Designing a nanobody against a Roadblock/LAMTOR2 domain protein

This site on a bacterial Roadblock/LAMTOR2 domain-containing protein mixes acidic side chains with a few nonpolar ones and takes in both ends of the target chain. Carboxylates are costly to pull out of water, so a binder has to cover the nonpolar surface without stranding the charges beside it. The binder here is a nanobody (VHH). All structures and all effects on binding below are computed rather than measured.

Target sequence: MSFETILRSLVDEGKGILGAALMESDGIPIEQALAEPSDADDLLGGDLTVAGAEFGRILSEVAKASDAIGGGGVSEIVIGLARLSLVFARVEEEVVLVVALRPEGNLGQARYLMRRSLMAIRQEL

Starting nanobody: DVQLQESGGGLVQAGGSLRLSCAASGSVNSFIVMGWWRQAPGKEREFVARILLGTKVKLADSVKGRFTISIDSAENTLALQMNRLKPEDTAVYYCFAKDKEKYWGQGTQVTVSS

In silico complex, binder last:
């Protein structure tokens, strides 16, 4: 199963998902799937690459903070913005899954679909 | 259609070295993942090493410090340098590559005698 197929399924099944991307922890893109252009282009600047790269760096700092308090590895981060939410889930140490979600989207469903996708993605690595 | 062909396997004494190569019919730089898995008799195939997007290396804990994975763009091959070999490293070693699909080589036997 390709990464594209996994991400497409996630985007198509989720309510209000603008896009999903798989990337290295430093923001280098591996694959992405976007919702229809009329939805994604207005909010994501065309794709998730810039958002992933910018907020991906924050993931490293969150991991450092967690280590400092003995919290262990960071599995998930949810960032609520005025125009969208970004949900980051760690696939493995150097691979991250990110989902962009509309304000009216279903965060719980998105997180469930992301967890299911992590299993599939890990099998393909 | 991608084809992978391993070479470099053989019999070596413990403490010795071997270098495996994997030739690909397509460019080795075009794959999202390239790597090596191994399977000993009666065991499941286990992860050895991989390169993600030609840059990010991961090694199994059992081989860290002894094995090195690399891409040789000039020869269009994936390589696995295996040093300080142990009898426990005896297995069939499979080259692995992924773009949209997964591709496996036929395997090369590595036997480490004590």
């Amino acid at each position: 199963m390709s990464f594209e197929t996994i991400l497409r399924s996630l985007v198509d099944e989720g309510k209000g998902i603008l896009g999903a991307a798989l990337m290295e922890s430093d923001g280098i893109p591996i694959e992405q799937a976007l919702a229809e252009p009329s939805d994604a282009d207005d909010l994501l600047g065309g794709d998730l690459t810039v958002a992933g790269a910018e907020f991906g760096r924050i993931l490293s700092e969150v991991a450092k903070a967690s280590d400092a308090i003995g919290g262990g590895g960071v599995s998930e981060i949810v960032i609520g913005l005025a125009r969208l939410s970004l949900v980051f889930a760690r696939v493995e140490e150097e691979v991250v899954l990110v989902v962009a979600l509309r304000p009216e989207g279903n965060l719980g469903q998105a997180r469930y679909l992301m967890r299911r996708s992590l299993m599939a993605i890990r099998q393909e690595l | 259609d991608v084809q992978l062909q391993e070479s470099g396997g053989g019999l070596v004494q413990a403490g010795g070295s071997l270098r495996l190569s994997c030739a690909a019919s397509g460019s080795v730089n075009s794959f999202i993942v390239m790597g090596w898995w191994r399977q000993a008799p009666g065991k499941e195939r286990e992860f050895v090493a991989r390169i993600l997007l030609g840059t990010k290396v991961k090694l199994a804990d059992s081989v860290k410090g002894r094995f090195t994975i690399s891409i040789d763009s000039a020869e269009n091959t994936l390589a696995l340098q295996m040093n300080r070999l142990k009898p426990e490293d005896t297995a069939v070693y499979y080259c692995f590559a992924k773009d949209k699909e997964k591709y496996w080589g036929q395997g090369t036997q590595v036997t480490v005698s004590s």

Residues are numbered sequentially along each chain, not by an antibody scheme. In the starting model, I32 in the binder's CDR1 rests against target F3 and I30. In CDR2, R50 and K58 form salt bridges with target E92, and K56 forms one with target D26. Binder L52, L53 and K56 gather around target E24, with L52 also reaching I30. In CDR3, K98, K100 and K102 meet the ends of the target chain. Every mutation is in the binder, and each candidate is made from the running best, initially the starting nanobody.

Candidate 1. Per the model, R50K/L53H probably lowers affinity for the target. In the running best, R50 pairs with target E92 and L53 lies against target E24. Lysine keeps the charge with less reach, while histidine replaces an aliphatic side chain with a polar ring. The variant cannot be placed reliably on the target, so its contacts are unknown, and the loss cannot be assigned to either mutation. Both are dropped.

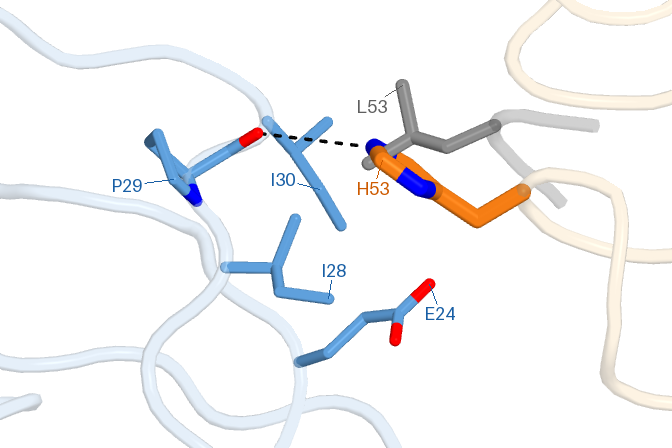
L53H near target E24, I28, P29 and I30, with the old side chain in gray, the new one in orange and target residues in blue. Here and below, any dashes link polar atoms that lie close in one sampled model; the text counts only contacts that most of the models share.

Candidate 2. In the K100N variant, predicted recognition of the target is about the same. Lysine and asparagine both sit against target S2, which suggests that this contact needs neither a positive charge nor a long side chain. With nothing gained, the running best keeps K100.

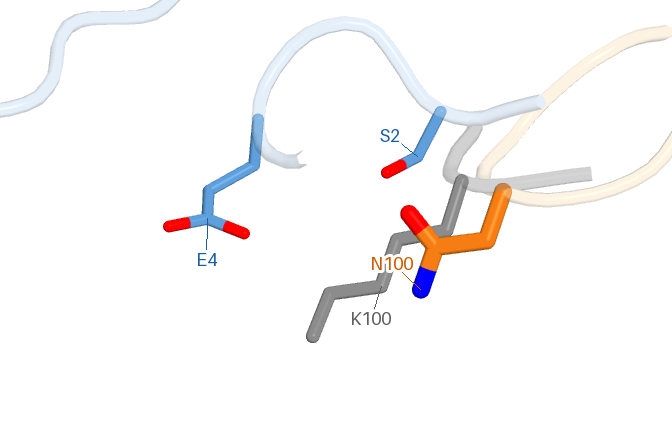
K100N beside target S2 and E4.

Candidate 3. Against the running best, T55S/K98I likely loses on modelled binding. T55 only grazes target E24, whereas K98 hydrogen-bonds to the backbone of target M1, lies against F3 and E124, and forms a salt bridge with E124. An isoleucine side chain can supply none of those polar interactions. That is a plausible cause, but the variant has no dependable pose and T55S comes with it. Neither mutation is kept.

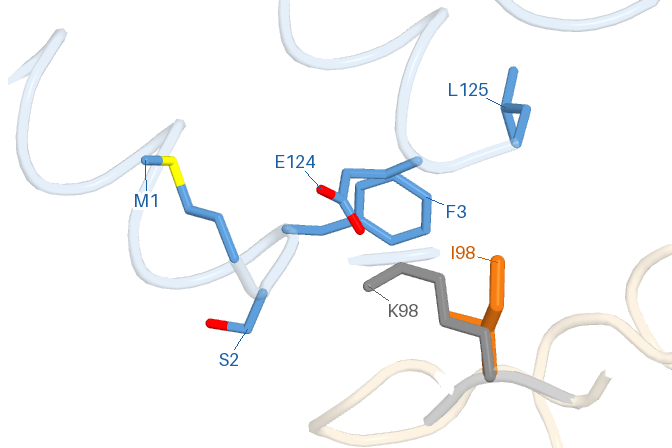
K98I, laid onto the earlier design's pose, among target M1, S2, F3, E124 and L125.

Candidate 4. The K100R variant is expected to bind the target less tightly than the running best. K100 touches target S2, and the model gives no trustworthy placement for the arginine variant. Since arginine keeps the charge and the smaller asparagine is tolerated, the bulky guanidinium group may be the difficulty. K100 stays.

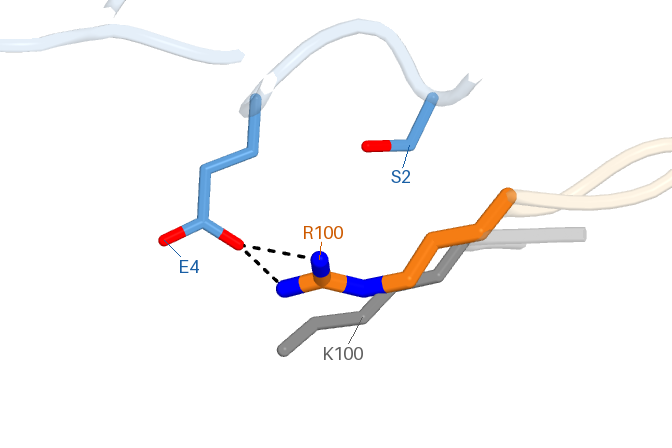
K100R beside target S2 and E4.

Candidate 5. When you put L53F into the binder, predicted affinity for the target falls. Leucine lies against target E24, and the phenylalanine variant settles into no clear pose. A larger, rigid ring may fit poorly here, and it offers no conventional hydrogen bond to the nearby carboxylate. The starting nanobody remains the running best.

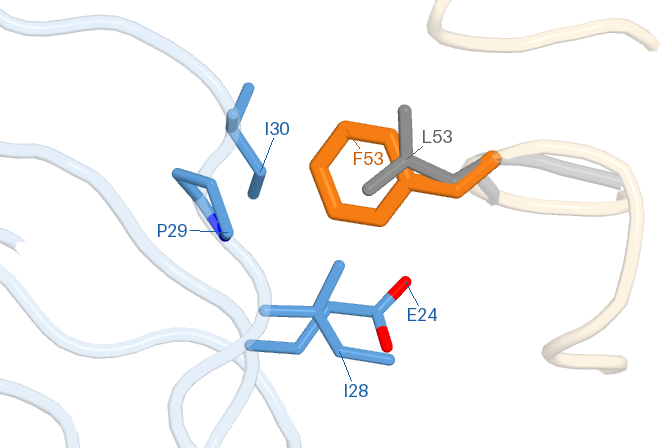
L53F, laid onto the earlier design's pose, near target E24, I28, P29 and I30.

Candidate 6. F96M probably improves binding, according to the model. F96 in CDR3 has no consistent contact with the target, while methionine just brushes the target's last residue, L125. A flexible side chain may accommodate that leucine more easily, though so light a contact hardly explains the gain. F96M is carried forward in the new running best.

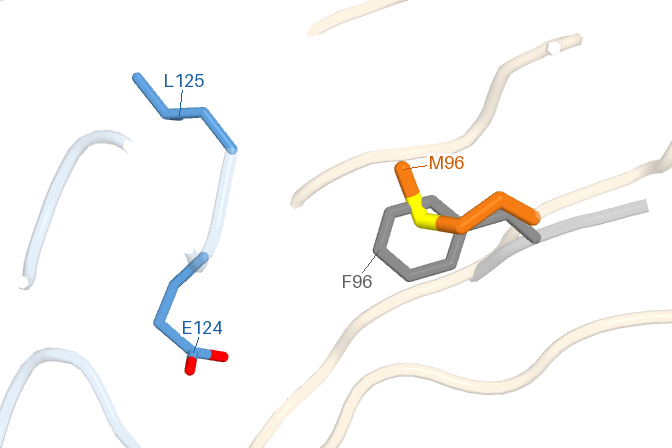
F96M near target E124 and L125.

Candidate 7. Per the model, K98N probably leaves affinity for the target about where it is. The lysine's salt bridge with target E124 and its contacts with M1 and F3 give way to hydrogen bonds from asparagine to the side chain and backbone of E124. Elsewhere, binder V33 comes against target F3, and binder K56 gains a salt bridge with target E24. These gains appear to offset the losses, so a neutral polar residue can serve here. The running best keeps K98.

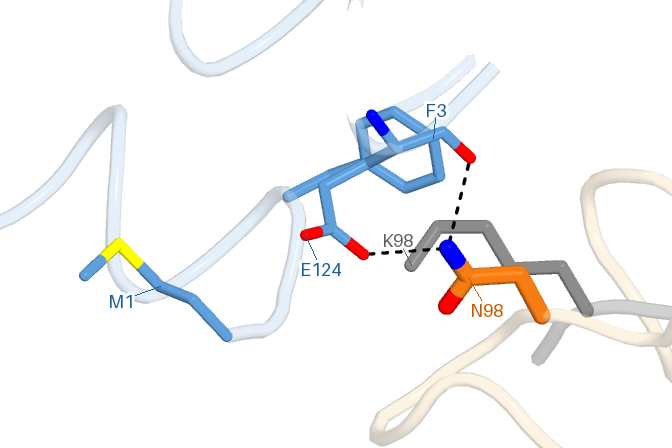
K98N with target M1, F3 and E124.

Candidate 8. In the R50K/K98M variant, predicted recognition of the target is much poorer. R50K shortens the residue that pairs with target E92. K98M keeps roughly the shape of lysine but removes the amine that binds target E124 and the M1 backbone. Disturbing both regions at once may account for the large loss, although there is no reliable pose to confirm it. The pair is discarded.

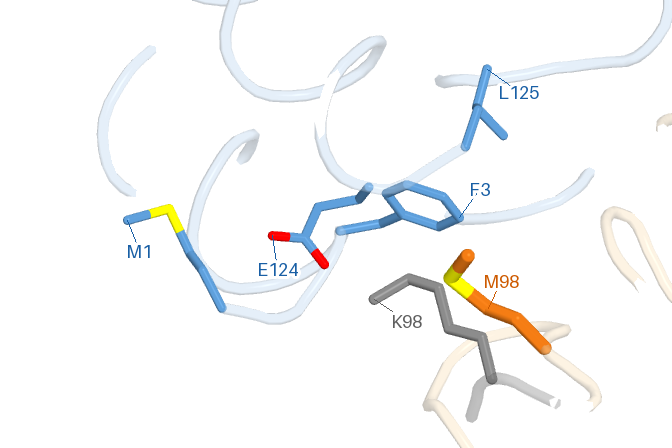
K98M with target M1, F3, E124 and L125.

Candidate 9. Against the running best, L52H/K58R likely loses by a wide margin on computed binding. L52 covers target I30 and E24, and K58 pairs with target E92. Histidine is probably a poorer partner for the nonpolar I30, and arginine changes the size and geometry of the charged group. The variant's placement is uncertain and the two effects cannot be separated. L52 and K58 stay.

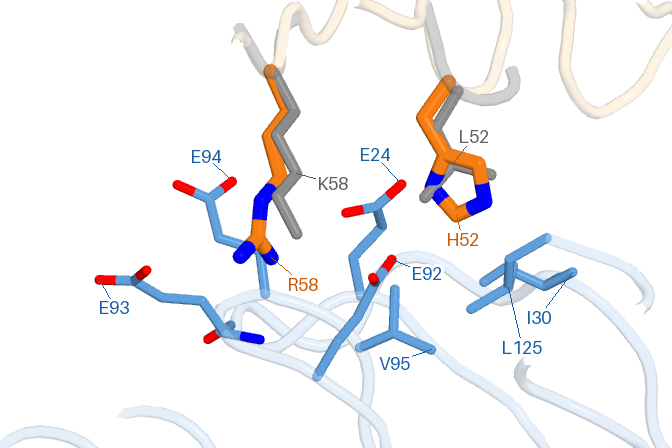
L52H/K58R with target residues including E24, I30, E92 and E94.

Candidate 10. The R50I variant is predicted to bind the target far less tightly than the running best. A short, branched hydrocarbon cannot reproduce the arginine's salt bridge with target E92, and no convincing pose emerges. This single mutation shows that position 50 matters in the model. Both candidates containing R50K also lose, hinting that arginine's reach counts along with its charge, though each carries a second mutation. R50 is retained.

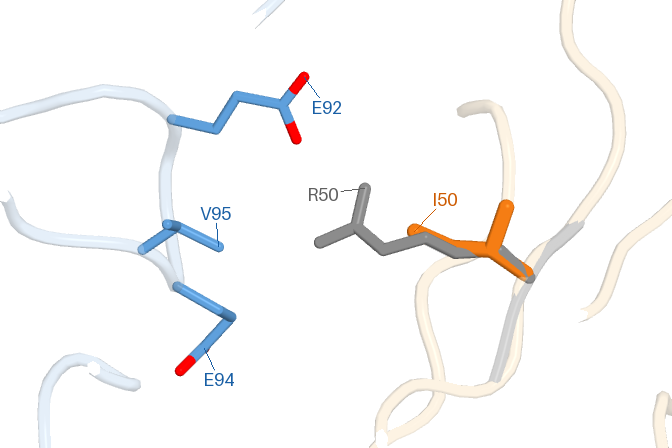
R50I, laid onto the earlier design's pose, near target E92, E94 and V95.

Candidate 11. When you put L53N/K56R/M96Y into the binder, modelled affinity for the target rises. L53, which by now lies against target E24 and I30, becomes an asparagine that hydrogen-bonds to E24. R56 keeps the lysine's salt bridge with target D26 and adds bridges to E24 and E94, as suits a guanidinium group that can donate hydrogen bonds in several directions. Y96, like the methionine, only skims target L125. Better pairing of CDR2 with the carboxylates is a likely explanation, but no single mutation can be credited. All three enter the running best.

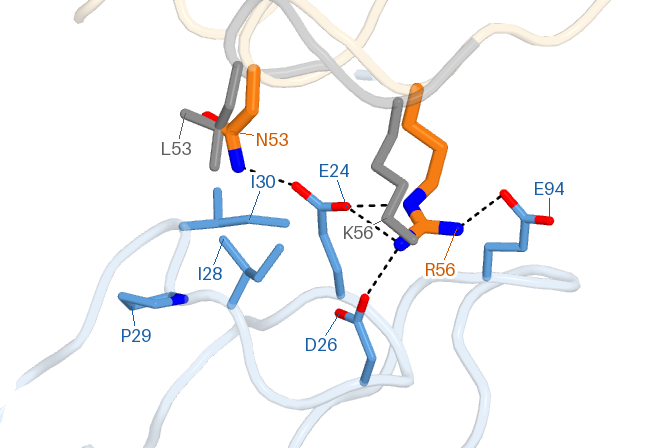
L53N/K56R with target E24, D26, I28, P29, I30 and E94.

Candidate 12. L52R/N53S/K102Y probably impairs binding severely in the model. L52R puts a charge where leucine meets target I30, and N53S shortens the hydrogen-bond partner of target E24. K102Y places a ring where lysine bonds to the backbone of target Q123 and lies along E124. Any of these could hurt, and without a credible pose their contributions remain unknown. None is kept.

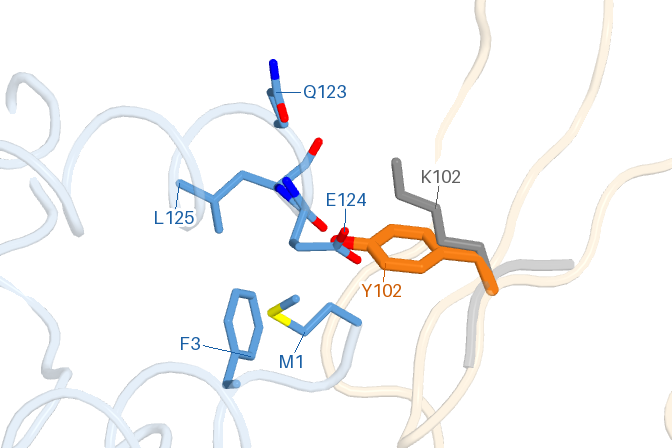
K102Y, laid onto the earlier design's pose, near target M1, F3, Q123, E124 and L125.

Candidate 13. Per the model, K100N probably makes little difference to affinity in this newer background. K100 now makes only glancing contact with target M1 and S2, and asparagine settles against S2. As in candidate 2, the charge seems dispensable, and the running best is unchanged.

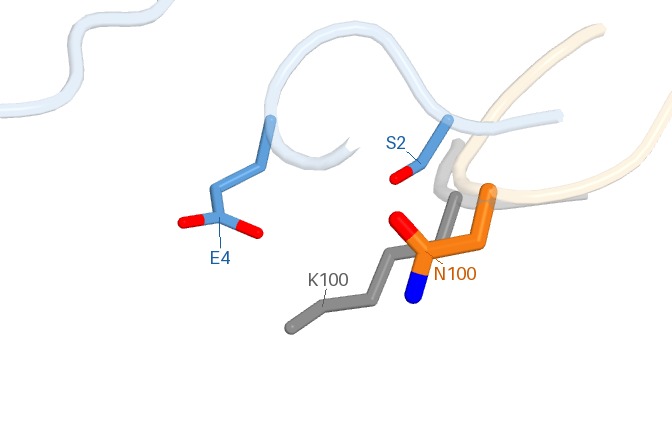
K100N near target S2 and E4.

Candidate 14. In the K102N variant, computed recognition of the target is poorer. Lysine hydrogen-bonds to the backbone of target Q123 and rests along E124, whereas asparagine loses the bond and scarcely reaches E124. The shorter side chain apparently cannot span the gap to the end of this target helix. K102 stays.

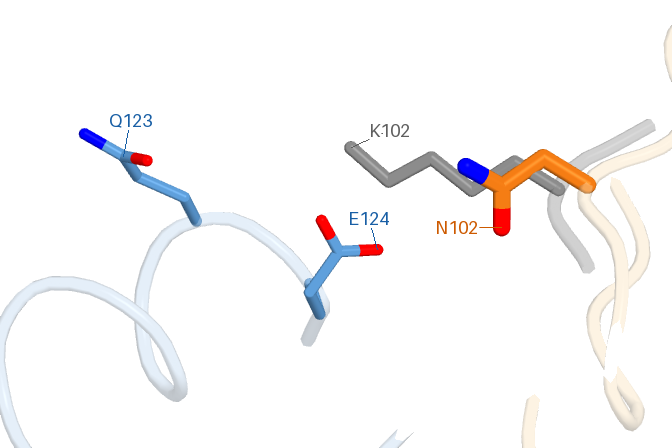
K102N beside target Q123 and E124.

Candidate 15. Against the running best, V57Q/E101P likely wins on predicted binding. Neither original residue contacts the target consistently. Q57 in CDR2 lightly touches target E94, and P101 in CDR3 still makes no lasting contact, so the contacts at these positions do not explain the gain. Proline may stiffen the loop, and losing a glutamate may ease repulsion from an acidic target, but neither mutation is tested alone. Both are carried forward.

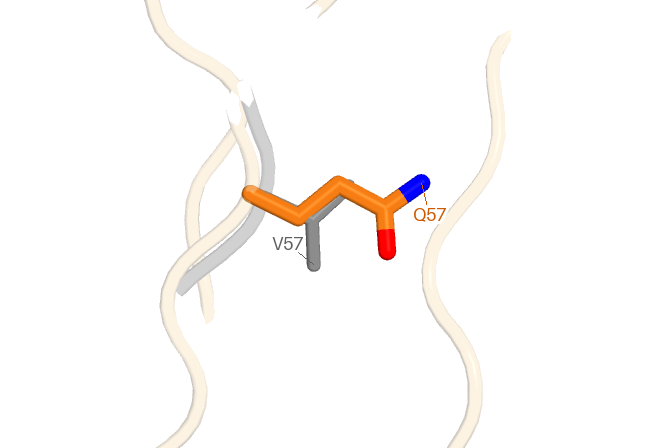
V57Q, with no target residue close enough to be drawn.

Candidate 16. The N29S/D99S/K100N variant is expected to bind the target much less tightly than the running best. Position 29 in CDR1 and position 99 in CDR3 have no stable target contact before or after mutation. At position 100, packing against target S2 loosens to a light touch on M1 and S2. That small shift does not account for so large a loss, and the set is dropped.

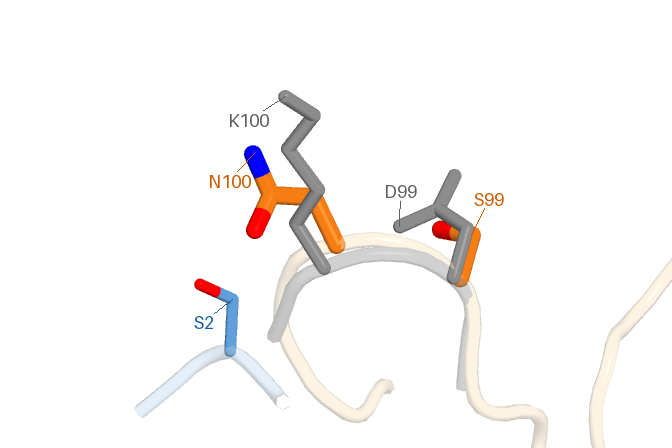
D99S/K100N near target S2.

Candidate 17. When you put D99S/K100N into the binder, predicted affinity for the target falls sharply. Again S99 has no regular target contact and N100 only grazes target M1 and S2, so the loss does not require N29S. Because K100N alone is neutral in earlier backgrounds, suspicion falls on removing D99, which may help shape CDR3. However, D99S is never tested alone, and N100 may behave differently next to P101. The running best stands.

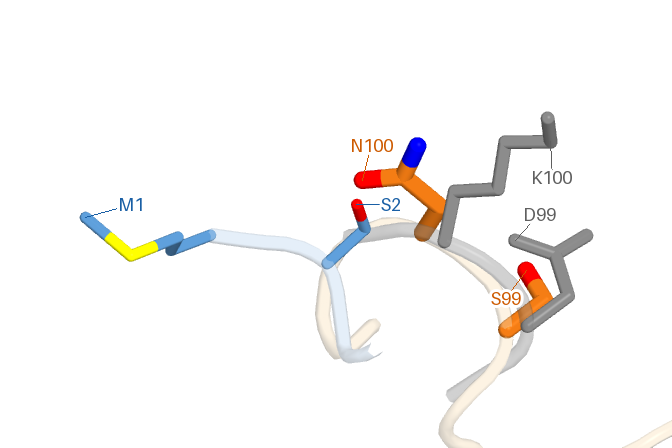
D99S/K100N near target M1 and S2.

Candidate 18. K58Y/Y96R probably impairs modelled binding by a large amount. Y58 gives up the lysine's salt bridge with target E92 for a hydrogen bond to E93 and packing against E93 and E94. Y96, which in the running best rests on target L125 and bonds to its backbone, becomes an arginine that bonds to the backbone of Q123, E124 and L125 without that packing. Elsewhere, binder R50 loses its salt bridge with target E92, L52 leaves target I30, and N53 loses its bond to target E24. Binder D61 also approaches the like charge of target E93. The new hydrogen bonds seem a poor exchange for the disrupted CDR2 contacts, and neither mutation is kept.

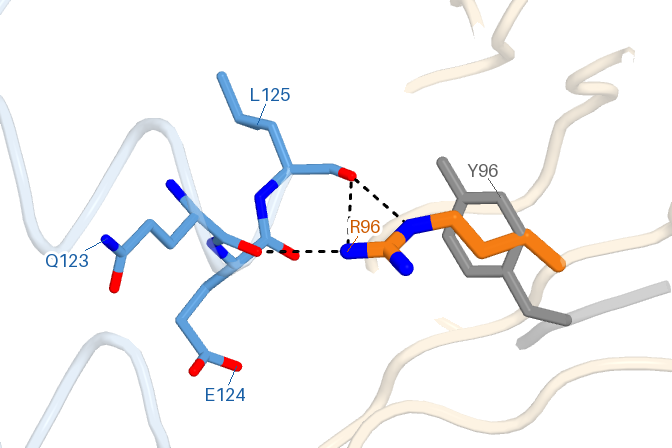
Y96R with target Q123, E124 and L125.

The best design overall is candidate 15, which differs from the start by L53N/K56R/V57Q/F96Y/E101P. It is predicted to bind far better than the starting nanobody, with moderate confidence in the modelled interface.

Final nanobody: DVQLQESGGGLVQAGGSLRLSCAASGSVNSFIVMGWWRQAPGKEREFVARILNGTRQKLADSVKGRFTISIDSAENTLALQMNRLKPEDTAVYYCYAKDKPKYWGQGTQVTVSS

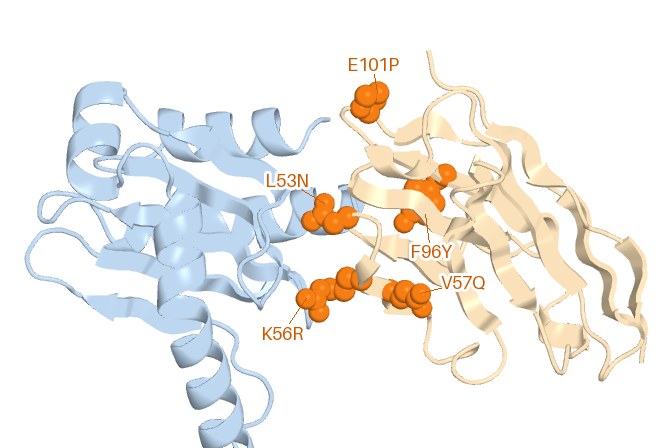
The whole final complex, with the target in pale blue, the binder in pale orange and the side chains that differ from the start as orange spheres.

For this target, the predictions favor a CDR2 that meets the carboxylates with long basic side chains and hydrogen-bond donors. Binder R50 pairs with target E92 and E94, K58 with E92, and R56 with E24 and D26, while N53 bonds to target E24 and the backbone of P29. R50 has the most direct support, since the evidence for N53, R56 and K58 comes from combined mutations. Nonpolar contacts accompany these charges, with binder I32 on target F3, L52 on target I30, and V33 and Y96 on target L125.

At the ends of the target chain, the predictions favor CDR3 side chains that can hydrogen-bond to backbone: tyrosine at binder position 96, lysine or asparagine at 98, and a full-length lysine at 102. Position 100 accepts lysine or, at least in the earlier backgrounds, asparagine. Q57 and P101 are favored as a pair, and D99 is best retained despite having no steady contact. The predictions argue against replacing R50 with a nonpolar residue, placing phenylalanine at 53 or arginine at 100, and shortening K102. More tentatively, they disfavor nonpolar residues at 98 and polar or charged ones at 52.